# Reshaping a minibinder against ribosomal protein uL24

The site on the large ribosomal subunit protein uL24 of Thermosipho melanesiensis posed a problem of mixed chemistry: its nonpolar side chains lay among lysines, an arginine and a pair of acids. A binder had to cover greasy surface while accommodating charges of both signs. All structures and outcomes here were computed, and none was measured.

Target sequence: MARKIKKGDTVKVLSGKDKGKTGEVVTVIPKEDKVVVRGVNIVKRHQRPNAQMRQGGIIEKEAPIYVCKVALVCPSCGQATRVGFRFLDDGRKVRYCKKCGEVIDK

Starting binder, a 71-residue helical miniprotein: DHRRIARSFERLLDAIDEDLTEEERFQFASFFDKMMEPGVSEETKEALMQAAKSLVPDKDHNDIEDFFRNN

Computed backbone of the complex, before any changes:
């Protein structure tokens, strides 16, 4: 199934502590139906000692969130939107913005 | 489980999308968050279902009921 949200997309958070924030998708986790969004869902975790941080400690890192909690920000119209799929003349299946109708995938 | 619920919620949103304003879309995402909270009671799920139904026309009520009753 074609993914509605891909790495590199700008998305808006629809609920929770980060409601209304926008950010770039840095990771998609299809097996969990989640994404990691830059600056969103920051959590504290214990960092085990390693070559870069001998003592370890508490760090902040973006945790995954369910893809249904974000909406794509359309690069053409700038609105938070739902993604549809259509076939181009060459047979490629592409995403389009349901609000303005523009193709999202180039 | 939570992943199954998340997938079901995506299907609901796709089914009713054209009947939601942007503000209502935020409200539905809030309902999803509450569904996913640990220890959510059946009474809470019923209340969320009724709140969700109040935001959309009658034609969408079956899709909403299916989501809340099956999750």
């Amino acid at each position: 199934m074609a993914r509605k949200i891909k790495k590199g997309d700008t998305v808006k958070v629809l609920s929770g502590k980060d409601k209304g924030k926008t950010g770039e998708v840095v990771t998609v986790i299809p097996k969990e139906d989640k994404v990691v969004v830059r600056g969103v869902n920051i959590v504290k975790r214990h960092q085990r000692p390693n070559a870069q941080m001998r003592q370890g400690g508490i760090i902040e890192k973006e945790a995954p969130i369910y893809v249904c909690k974000v909406a794509l920000v359309c690069p053409s119209c700038g609105q938070a939107t739902r993604v549809g799929f259509r076939f181009l003349d060459d047979g490629r299946k592409v995403r389009y913005c349901k609000k303005c109708g523009e193709v999202i995938d180039k | 489980d939570h992943r199954r619920i998340a997938r079901s919620f995506e299907r609901l949103l796709d089914a009713i999308d054209e009947d939601l304003t942007e503000e209502e879309r935020f409200q539905f995402a809030s309902f999803f968050d509450k569904m996913m909270e640990p220890g959510v009671s059946e009474e809470t799920k019923e209340a969320l279902m009724q709140a969700a139904k109040s935001l959309v026309p009658d034609k969408d009520h079956n899709d909403i009921e299916d989501f809340f009753r099956n999750n």

## 1. F32L

The binder's Phe32, on helix 2, rested against target Tyr66, Cys68 and Lys69. With leucine there, predicted binding was about the same, and the starting design remained the running best. Leu32 still reached Cys68 and Lys69, suggesting that the ring was dispensable.

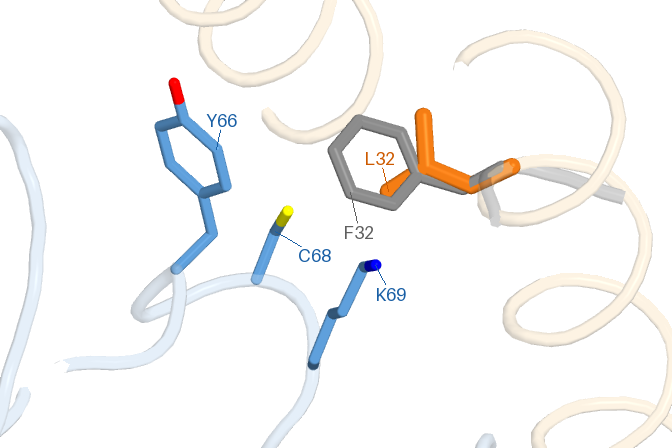
F32L beside target Tyr66, Cys68 and Lys69, with the old side chain gray, the new one orange and target residues blue. Dashes in these pictures mark polar contacts in a single prediction; some don't hold up in repeat predictions, and the text doesn't count them.

## 2. S8A+E24I+F32V

This design replaced the same phenylalanine along with binder Ser8 and Glu24, which had no lasting target contact. The predicted effect was neutral, and the swaps were dropped. Val32 lost steady contact altogether, another hint that packing here contributed little.

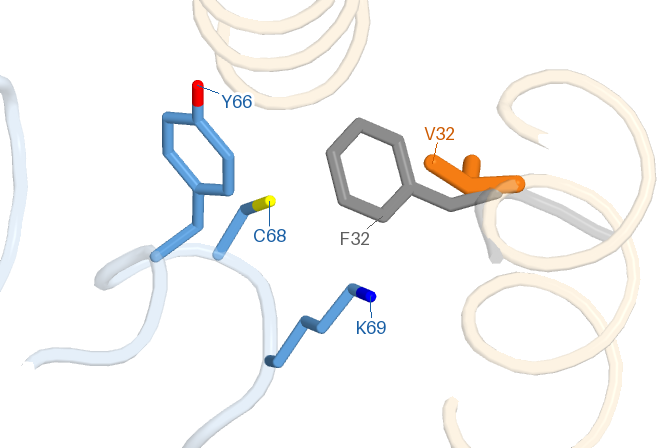
F32V beside target Tyr66, Cys68 and Lys69.

## 3. D14E

Asp14, on binder helix 1, formed a salt bridge with target Lys4. Lengthening it to glutamate was predicted to diminish binding, so aspartate stayed. Glu14 kept the bridge and reached target Arg82, but binder Glu10 lost its packing against target Cys68, and binder Asp33 its hydrogen bond to target Gly16. The longer acid may have shifted the fit.

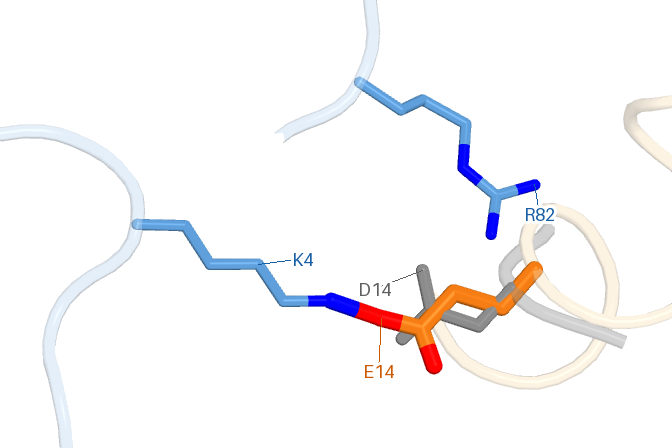
D14E with target Lys4 and Arg82.

## 4. E10W+L13W+R25L

On binder helix 1, Glu10 touched target Cys68 and hydrogen-bonded to its backbone, while Leu13 only grazed it. On helix 2, Arg25 leaned on target Leu14. The triple swap roughly matched the running best in silico and was set aside. Trp10 met target Val67 and Cys68, Trp13 met Leu14 and Arg82, and Leu25 met Leu14, Ala80 and Arg82. Gains and costs may have cancelled.

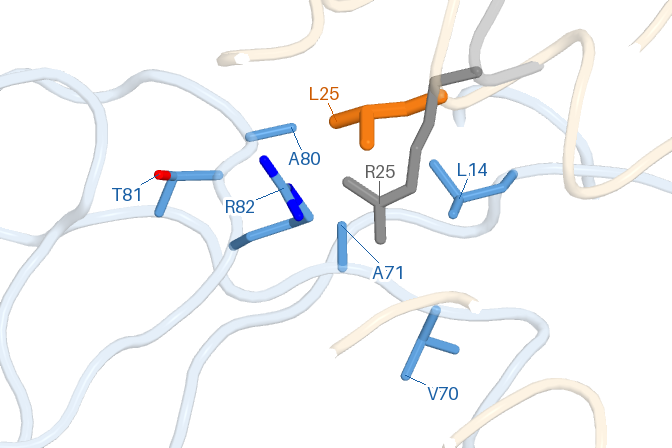
R25L among target Leu14, Ala80, Arg82 and their neighbours.

## 5. F26M+S30D+D60N

On binder helix 2, Phe26 lay against target Leu14 and Lys19, and Ser30 brushed Ser15. Asp60, on helix 4, had no steady target partner. This design was predicted to bind better and became the running best. Met26 kept the ring's partners and added target Lys12, Asp30 formed a salt bridge with Lys19, and Asn60 stayed out of contact. Flexible packing or charge pairing could have helped, but this design could not separate them.

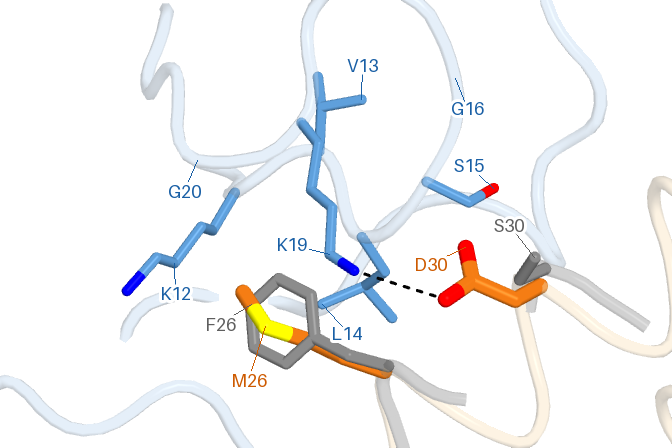
F26M+S30D near target Lys12, Leu14, Ser15 and Lys19.

## 6. R25M

Binder Arg25 now touched target Leu14 and hydrogen-bonded to the Cys68 backbone, with target Arg82 nearby. Methionine was predicted to boost binding and was carried forward. Met25 nestled against target Leu14, Ala80, Thr81 and Arg82, and binder Ile16 and Leu20 also engaged Arg82. Trading repulsion between arginines for nonpolar packing probably helped. Leucine had removed the same charge in design 4, where its shape or the accompanying tryptophans may have masked a benefit.

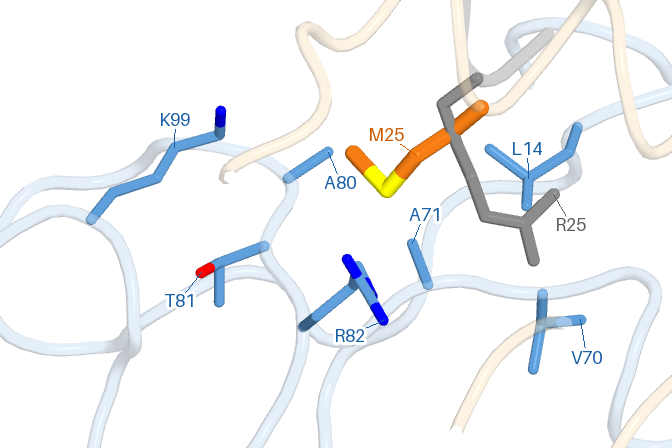
R25M among target Leu14, Ala80, Thr81 and Arg82.

## 7. A51S

Ala51, on binder helix 3, made no persistent contact with the target. Serine left predicted binding essentially unchanged and was not kept. Its hydroxyl found no target partner either.

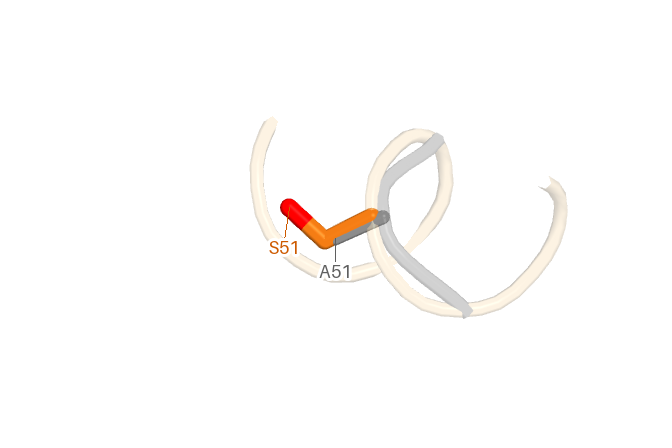
A51S, with no target residue near enough to show.

## 8. M26F

Binder Met26, which lay against target Leu14 and Lys19, was returned to phenylalanine. Predicted binding was weaker, and methionine stayed. The ring touched the same residues, but binder Glu22 and Met25 both lost target Ala80. This reversal isolated a benefit of Met26, whose flexibility perhaps let its neighbours settle more closely.

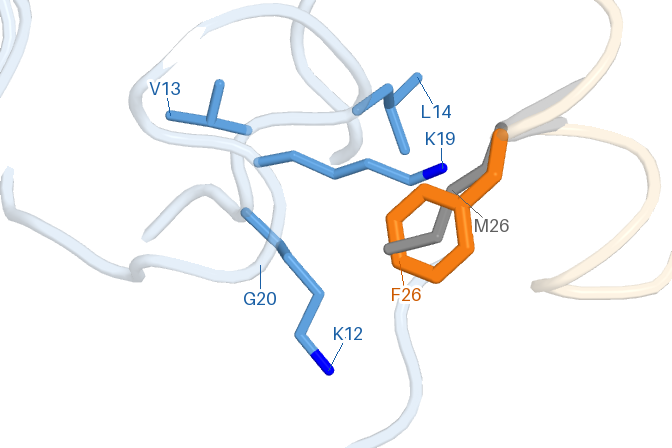
M26F near target Lys12, Leu14 and Lys19.

## 9. R7N

Arg7, on binder helix 1, rested on target Asp33. The asparagine design underperformed in silico and was discarded. Asn7 hydrogen-bonded to that aspartate, while binder Leu13 and Ile16 lost their backbone hydrogen bonds with target Arg82. A long, positive side chain probably suited this acidic spot better than a short, neutral one.

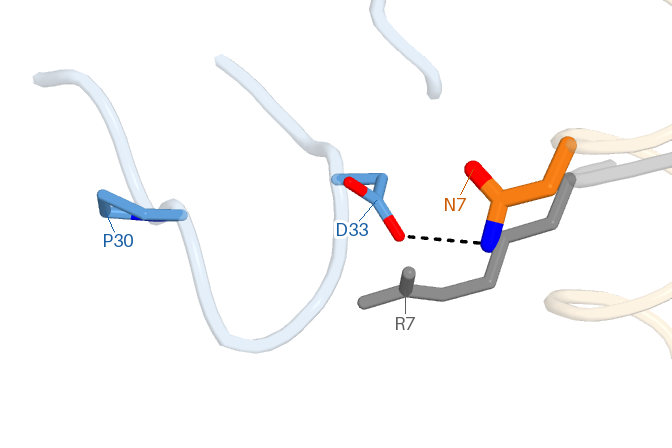
R7N with target Pro30 and Asp33.

## 10. I16E+E22W+D33Y

Ile16, in a binder loop, made a backbone hydrogen bond with target Arg82. On helix 2, Glu22 paired with target Lys12 and touched Ala80, while the binder's own Asp33 hydrogen-bonded to target Ser15 and paired with Lys69. The predicted effect was strongly negative, and the running best stood. No reliable binding arrangement emerged, so new contacts could not be assigned. Replacing lysine-paired acids with bulky aromatics was a plausible cause, although no swap was tested alone.

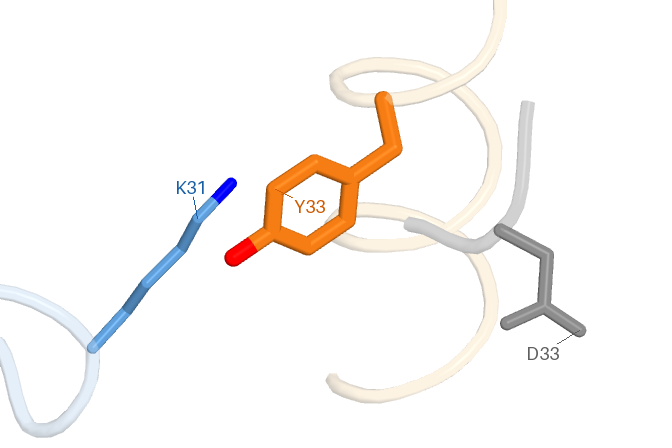
D33Y near target Lys31, with the old binder superimposed on the new pose.

## 11. R3Q+A29F+F32W

Arg3, on binder helix 1, formed a salt bridge with target Asp33 and also contacted Lys31, Glu32 and Tyr66. On helix 2, Ala29 sat against target Leu14, and Phe32 against Tyr66, Cys68 and Lys69. The design was predicted to bind far worse and was dropped.

Gln3 reduced the salt bridge to a hydrogen bond, Phe29 spread over target Leu14, Ser15, Cys68 and Lys69, and Trp32 merely skimmed Lys69. Binder Met25 lost Leu14 and Ala80. Added bulk may have levered helix 2 out of place, but the blame could not be apportioned.

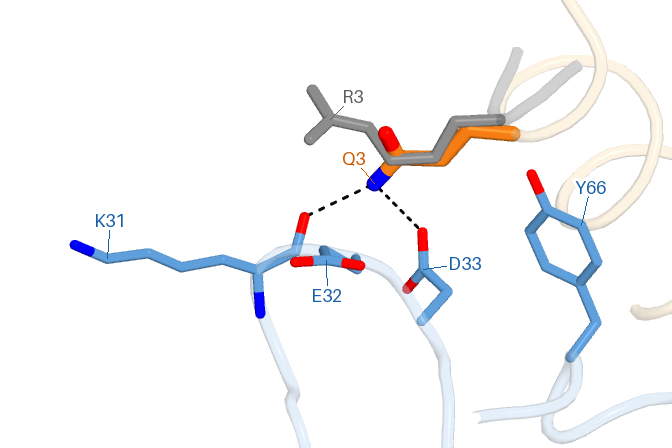
R3Q with target Lys31, Glu32, Asp33 and Tyr66.

## 12. E10N

Binder Glu10 touched target Cys68 and lay close to target Asp33. With asparagine, predicted binding was slightly stronger, making this the running best. Asn10 only brushed target Asp33, Val67 and Cys68. Elsewhere, binder Asp17 and Asp19 reached target Lys98, while binder Arg3 lost its salt bridge. Relief of repulsion between acids might explain the small gain, though tryptophan had also removed this charge, amid other swaps, without net benefit.

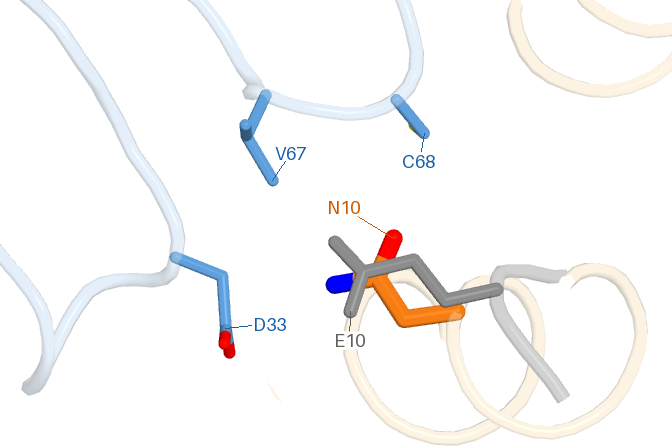
E10N with target Asp33, Val67 and Cys68.

## 13. F31M

Phe31, on binder helix 2, had no steady target partner. The methionine design performed about as well in silico and was not adopted. Met31 likewise stayed out of contact, which probably explained the indifference.

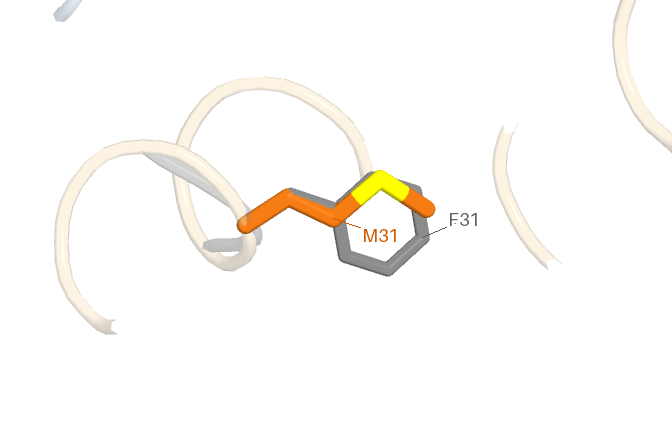
F31M, with no target residue close enough to draw.

## 14. M49A

Met49, on binder helix 3, did not consistently touch the target. Trimming it made no appreciable difference to predicted binding, so the running best was retained. Ala49 was also unengaged, suggesting little role for this position at the interface.

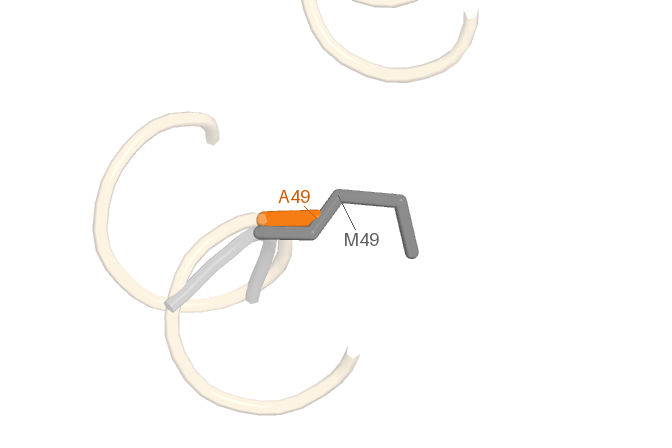
M49A, without any nearby target residue.

## 15. D30L

By now, binder Asp30 made only glancing contact with target Ser15 and Lys19. The predicted effect of leucine was neutral, and aspartate stayed. Leu30 just grazed Ser15, so the salt bridge seen in design 5 appeared unnecessary in this background.

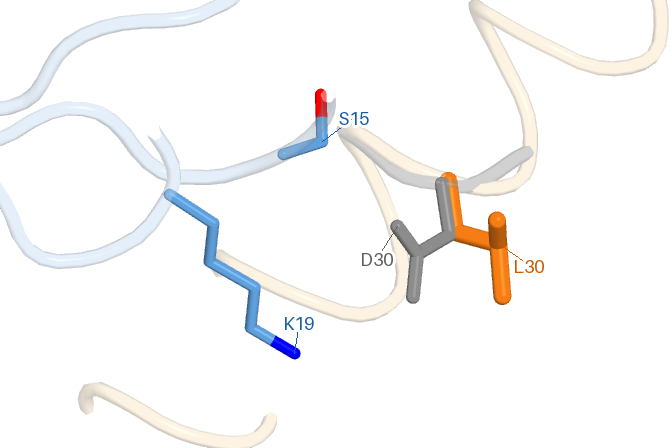
D30L with target Ser15 and Lys19.

## The final design and what the target wanted

Design 12 was the overall best. It carried E10N+R25M+F26M+S30D+D60N and was predicted to bind far better than the start, with a confidently modelled interface.

Final sequence: DHRRIARSFNRLLDAIDEDLTEEEMMQFADFFDKMMEPGVSEETKEALMQAAKSLVPDKNHNDIEDFFRNN

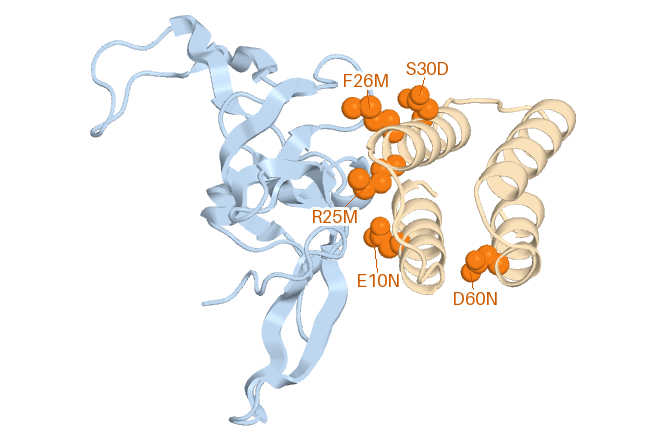
The final complex, with the target pale blue, the binder pale orange and side chains that differ from the start as orange spheres.

The predictions favored a nonpolar centre around target Leu14, with flexible methionines at binder positions 25 and 26 and probably a small residue at 29. Binder Phe9 and Leu13 covered target Cys68, and Ala6 and Met36 covered Tyr66, though none was tested alone. Position 32 tolerated smaller nonpolar side chains, and the swaps tried singly at 30, 31, 49 and 51 mattered little.

Around that centre, the favored design paired opposite charges. Binder Arg7 met target Asp33, while binder Asp14, Asp19, Glu22 and Asp33 met target Lys4, Lys99, Lys12 and Lys69, respectively. Backbone hydrogen bonds tied the loop after helix 1 to target Arg82, and neutral asparagine was slightly preferred to glutamate at binder position 10.

The predictions argued against arginine at binder position 25, phenylalanine at 26, a longer acid at 14 and a short amide at 7. The largest predicted losses came from combined swaps that put bulky aromatics on the contact face of helix 2 while also removing salt bridges.